Client: The target is the SCP2 sterol-binding domain-containing protein from an Actinomycetes bacterium: MLLERAQAVTPDSVEAFFEELASRGHEPLLRKATGSARFDVGDGKRTERWSVTIDKGDIRVSRKNAAADCVVRADKASFERAVVGDLNLMAAVLRGEVVVEGDPRLLVVIQRLFPRPSGRRPRRKSSGSARKPK

The starting nanobody, numbered sequentially along its chain, is: QVQLQESGGGLVQPGGSLRLSCAASGRTFSNAWMSWFRQAPGKEREFVAVAASSDGDTFYADSVQGRFTVSRDDAKNTVYLQMNSLKPEDTAVYYCAIAVFERGRPMLFYWGQGTQVTVSS

The two are predicted to dock like this:
């Protein structure tokens, strides 16, 4: 009996991050930003690619292997930590854990969309928001 | 020759403030991140803060968020670290580091010689 198909209910945090980003359409934090970044997320055998194009705050995400102004390469474990707020991507680049090619200024802008690591867990919107469990 | 010169370290009481400066010379750093690291005795060097541009694109380690502010002045080729509400665990040698990003080349890191910060109760 194959039960592997049932685990489709466990969300991939990297996929969830990019799907949420795509669903925004327009992001006011990025209203002065124009450019493209590609995130190459690998586990040592397979690379998943997420291409992000920003045009004055209008966000598009695709799975195409497209050329970009900035290419970010990270292993999946590291990127999973970043999208849940356990890793600052800028710090990871400075430690050599994440590799950046091209113009890193777009990564700086995009980093503002990642959850911030803190001594307290980041809160969602206060009214009606669920808290992240421990 | 690229040289990074830190200044502004010293002895301060808990709760006090210090402002570190790092003046860079020997090249222009237009496509660069200017950052601070620190190393306490017997510990590994750890990330503190980075200014990716003069326009306030900044990031901080959790342990200093809300207490430290990094800034830079590209005309002076200088990065600053304002340290407020200092704690004994902030005691370390503070190093500035500049990461330069060039197309088709590995990142280049330049490190300063360090300046001692001691927070003593």
């Amino acid at each position: 009996m194959l039960l592997e198909r049932a685990q489709a209910v466990t969300p991939d945090s990297v996929e969830a991050f990019f799907e949420e980003l795509a669903s925004r359409g327009h992001e006011p934090l990025l209203r002065k930003a124009t450019g493209s970044a590609r995130f190459d997320v690998g586990d040592g055998k397979r690379t998943e690619r997420w291409s992000v194009t920003i045009d004055k705050g209008d966000i598009r995400v695709s799975r195409k292997n497209a050329a970009a102004d900035c290419v970010v390469r990270a292993d999946k474990a590291s990127f999973e930590r970043a999208v849940v707020g356990d890793l600052n991507l800028m710090a990871a680049v400075l430690r050599g854990e994440v590799v950046v090619e091209g113009d890193p200024r777009l990564l700086v802008v995009i980093q503002r969309l990642f959850p911030r690591p803190s001594g307290r867990r980041p809160r969602r919107k206060s009214s009606g928001s669920a808290r992240k469990p421990k | 020759q690229v040289q990074l010169q830190e200044s502004g370290g010293g002895l301060v009481q808990p709760g006090g403030s210090l402002r570190l400066s790092c003046a860079a010379s020997g090249r222009t750093f237009s496509n660069a991140w200017m950052s601070w690291f620190r190393q306490a005795p017997g510990k590994e060097r750890e990330f503190v803060a980075v200014a990716a541009s003069s326009d306030g694109d900044t990031f901080y380690a959790d342990s200093v968020q809300g207490r430290f502010t990094v800034s830079r002045d590209d005309a002076k080729n200088t990065v600053y670290l304002q340290m407020n509400s200092l704690k004994p665990e902030d005691t370390a040698v503070y190093y500035c580091a500049i990461a330069v990003f060039e197309r088709g080349r590995p990142m280049l890191f330049y490190w300063g010689q360090g300046t001692q910060v001691t927070v003593s109760s």

Consultant: All structures and binding outcomes here are computed predictions, not laboratory measurements.

Client: What comes of changing the binder's S to R at position 35 and V to L at position 50?

Consultant: This mutant is predicted to bind far worse than the starting design, our reference. S35 in CDR1 grazes target L94, and V50 in CDR2 rests against it. The mutant has no reliable pose. Charge or extra bulk may fit poorly beside that leucine, but neither replacement can be singled out.

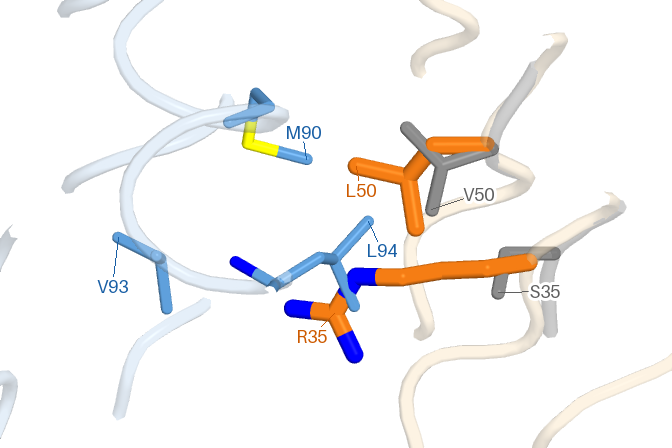
S to R at position 35 and V to L at position 50, overlaid on the reference pose, with old side chains gray, new ones orange and target M90, V93 and L94 blue. In every panel, a dashed line is a polar contact in that particular model; some don't hold up in repeat predictions, and the text doesn't count them.

Client: And W to V at position 33 with V to I at position 50?

Consultant: Predicted binding is about the same, so the reference stays. W33 in CDR1 spans target M90, L94, P104 and V108, while the smaller valine meets P104 and R105. Position 50 trades target L94 for M90 and V108. New contacts elsewhere, including a backbone hydrogen bond from binder M107 to target V100, may help offset the lost ring.

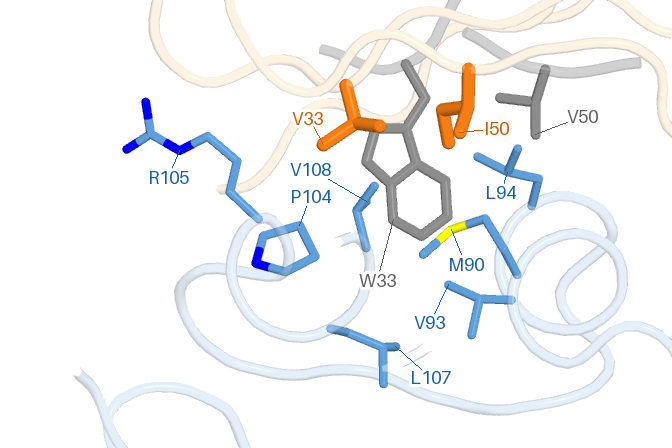
W to V at position 33 and V to I at position 50, with target M90, L94, P104, R105 and V108.

Client: What about F to W at position 109?

Consultant: The calculation disfavors it. F109 in CDR3 lies against target L94, and with tryptophan the binder cannot be placed confidently. The larger ring may crowd this spot.

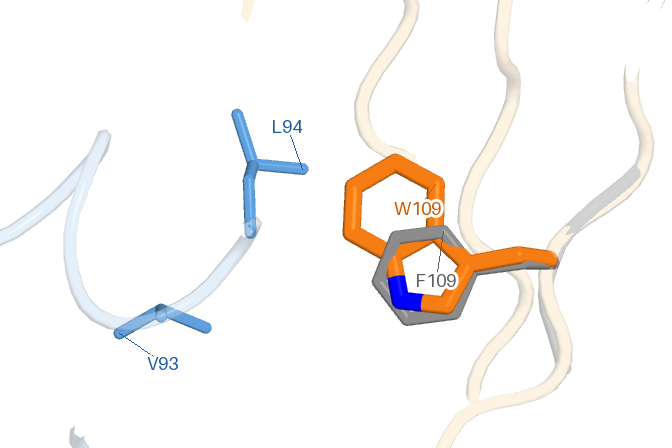
F to W at position 109, overlaid on the reference pose beside target V93 and L94.

Client: How does W to R at position 33 fare?

Consultant: It is predicted to bind far worse. Tryptophan covers the target's hydrophobic patch around M90, L94 and P104, whereas arginine yields no dependable pose. Burying a charge there is probably costly.

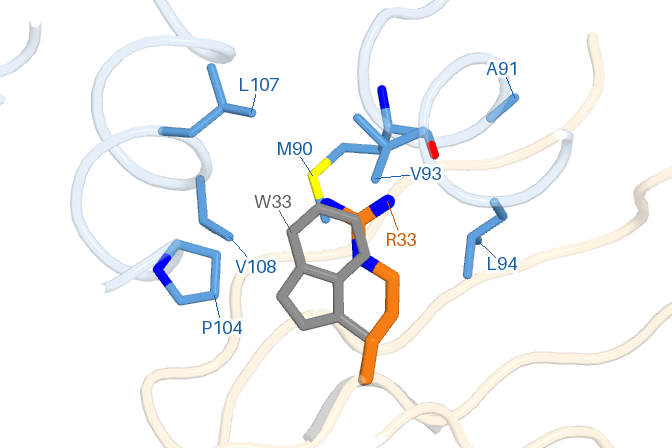
W to R at position 33, overlaid on the reference pose with target M90, L94, P104 and V108.

Client: And N to D at position 31 with A to G at position 52?

Consultant: The pair is disfavored. N31 in CDR1 only brushes target P104, as A52 in CDR2 does target V108, and the mutant's placement is uncertain. Added charge or a looser backbone could be responsible.

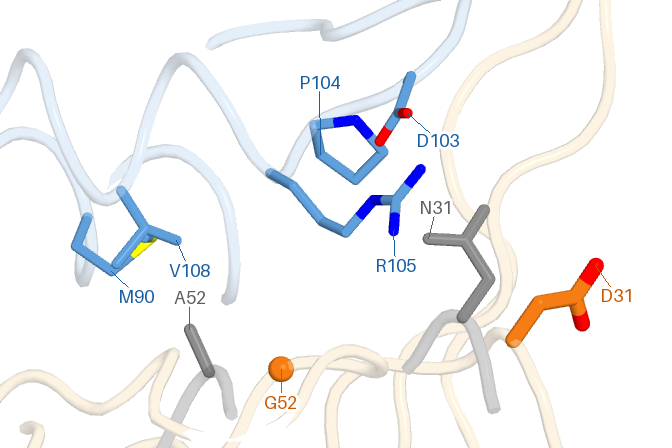
N to D at position 31 and A to G at position 52, with target D103, P104, R105 and V108.

Client: What does F to M at position 109 do?

Consultant: This mutant is predicted to bind far better and becomes the reference. Both side chains touch target L94, so the contacts alone do not explain the gain. Flexible, hydrophobic methionine may fit around the leucine more easily than either aromatic ring.

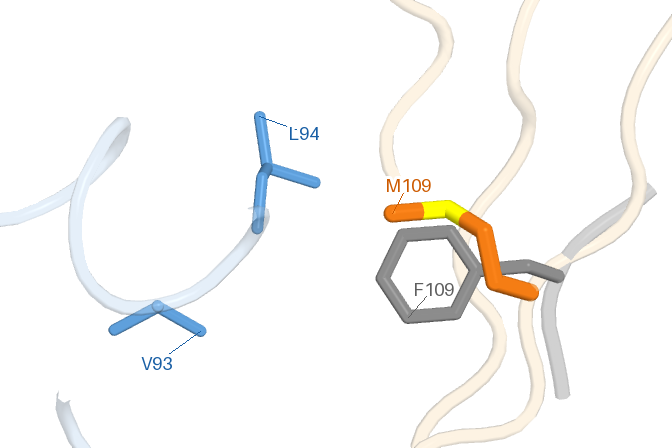
F to M at position 109, with target V93 and L94.

Client: And F to L at position 101?

Consultant: The calculation strongly disfavors it. In the current reference, F101 in CDR3 reaches target V93, V100 and P104, while leucine keeps only P104. The broad ring seems necessary to bridge them.

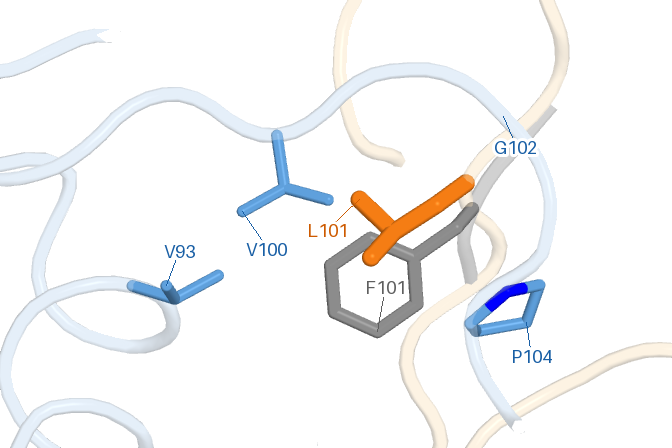
F to L at position 101, with target V93, V100 and P104.

Client: What about R to P at position 103?

Consultant: It is favored and joins M109 in the reference. This CDR3 arginine skims target A68, D69 and G102, and proline makes no lasting contact. Any benefit is presumably indirect, perhaps a stiffer loop.

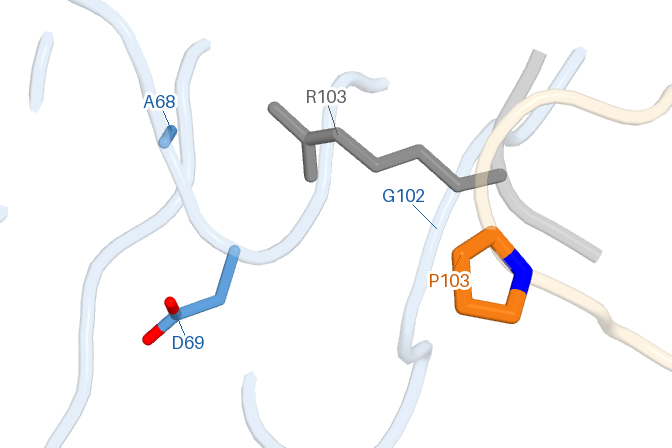
R to P at position 103, with target A68, D69 and G102.

Client: How about E to S at position 102 with R to P at position 105?

Consultant: Together they are predicted to bind worse. In CDR3, position 102 goes from grazing target G102 to forming a backbone hydrogen bond with it, while position 105 has no stable contact either way. These contacts do not explain the loss.

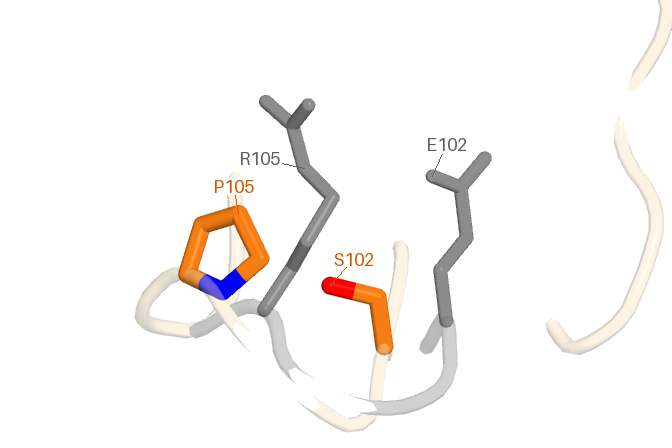
E to S at position 102 and R to P at position 105, with no target residue near enough to draw.

Client: And R to P at position 105 alone?

Consultant: That is disfavored too. Neither residue steadily touches the target, so proline may restrict the loop unhelpfully here.

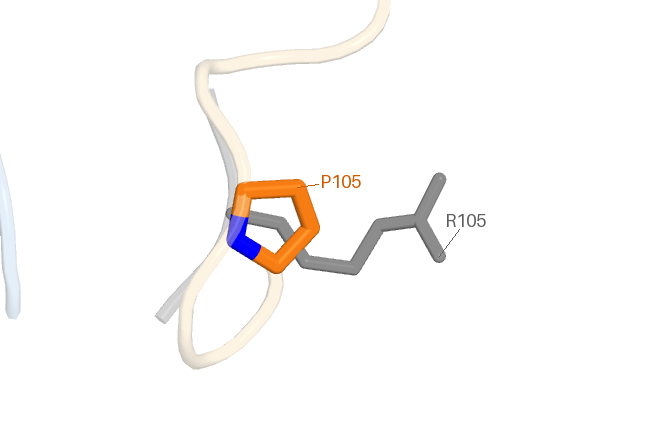
R to P at position 105, with the reference overlaid on the mutant's pose and no target residue nearby.

Client: And E to S at position 102 alone?

Consultant: It is also predicted to bind worse. The backbone hydrogen bond to target G102 again replaces a glancing contact, but binder D57 loses its salt bridge to target R112. A local gain may carry a cost elsewhere.

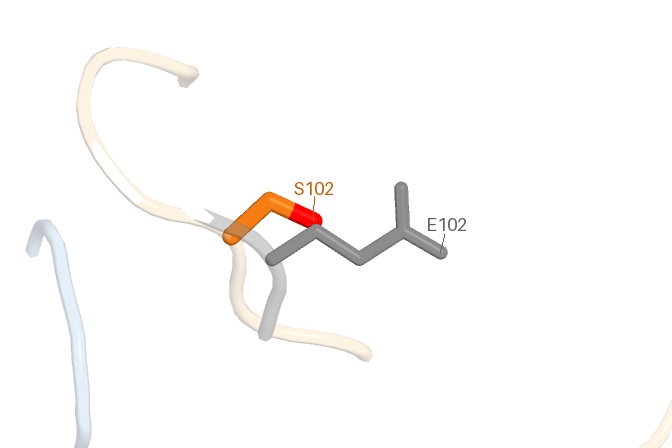
E to S at position 102, with no target residue near enough to draw.

Client: What happens with S to R at position 35 plus F to L at position 101?

Consultant: This mutant is strongly disfavored. The reference has S35 lightly touching target L94 and F101 against target V93, V100 and P104, but the mutant gives no trustworthy pose. The leucine is already costly alone, so arginine's share remains unknown.

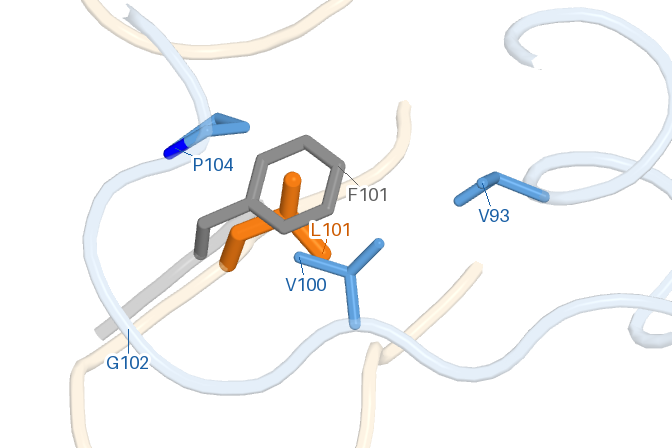
F to L at position 101, overlaid on the reference pose with target V93, V100 and P104.

Client: And T to S at position 28 with S to N at position 53?

Consultant: The pair is predicted to bind better, and both enter the reference. Position 28 in CDR1 has no persistent contact before or after, while position 53 in CDR2 gains a faint one with target V108. That explains little, and neither replacement can take the credit alone.

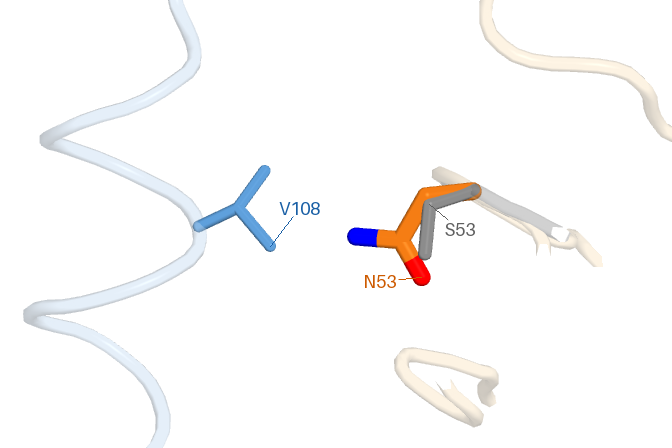
S to N at position 53 beside target V108, with the reference overlaid on the mutant's pose.

Client: What about D to S at position 57 with F to I at position 101?

Consultant: The calculation disfavors this heavily. In CDR2, serine keeps the contact with target V108 but cannot form aspartate's salt bridge to R112. Isoleucine retains target V100 and P104 but exchanges V93 for E101, and the binder shifts. Either loss could matter.

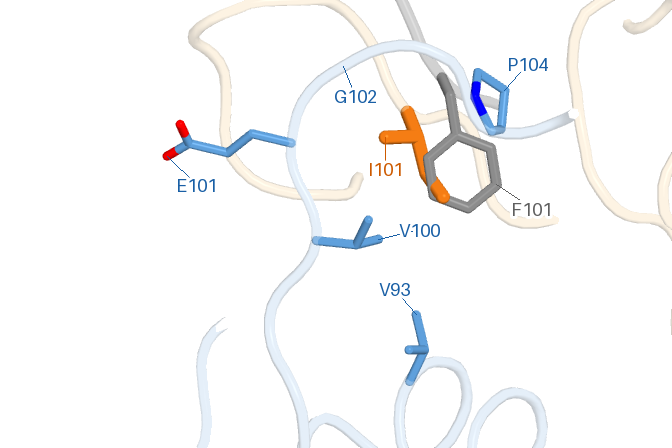
F to I at position 101, with target V93, V100, E101 and P104.

Client: And F to L at position 59 with F to V at position 101?

Consultant: This mutant is predicted to bind far worse. F59 in CDR2 now sits against target N88 and A91, and F101 against target V93, V100 and P104. Without both rings, no convincing pose emerges, possibly because the smaller side chains leave gaps.

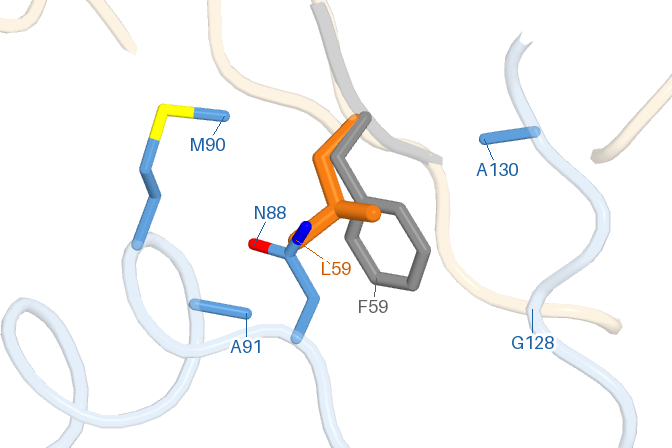
F to L at position 59, overlaid on the reference pose with target N88, M90 and A91.

Client: Which design comes out best overall?

Consultant: The one carrying T to S at position 28, S to N at position 53, R to P at position 103 and F to M at position 109. It is predicted to bind far better than the start, with a confidently modelled interface: QVQLQESGGGLVQPGGSLRLSCAASGRSFSNAWMSWFRQAPGKEREFVAVAANSDGDTFYADSVQGRFTVSRDDAKNTVYLQMNSLKPEDTAVYYCAIAVFEPGRPMLMYWGQGTQVTVSS

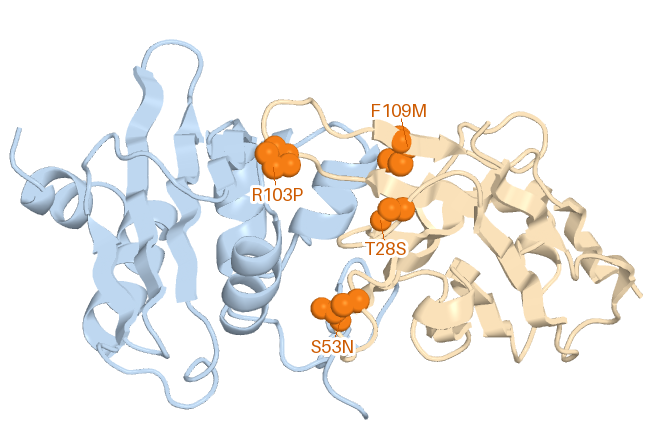
The final complex, with the target pale blue, the binder pale orange and side chains differing from the start as orange spheres.

Client: So what does this target want from a binder?

Consultant: The predictions favor hydrophobic cover for its helical residues M90, A91, V93, L94, P104 and V108. The binder supplies aromatic W33, F59 and F101, framework F37 and F47, and nonaromatic V50, A52, M107 and M109. Among polar contacts, binder D57 pairs with target R112, and binder N31 hydrogen-bonds to target D103 and R105.

Shape appears to matter: the calculation prefers flexible methionine at binder position 109, a phenyl ring at 101 and proline at 103, and tolerates valine at 33 alongside isoleucine at 50. It argues against arginine at 33, tryptophan at 109, smaller aliphatic residues at 101, serine at 102 and proline at 105. Arginine at 35 and losing D57 or F59 also look risky, though that evidence comes only from paired replacements.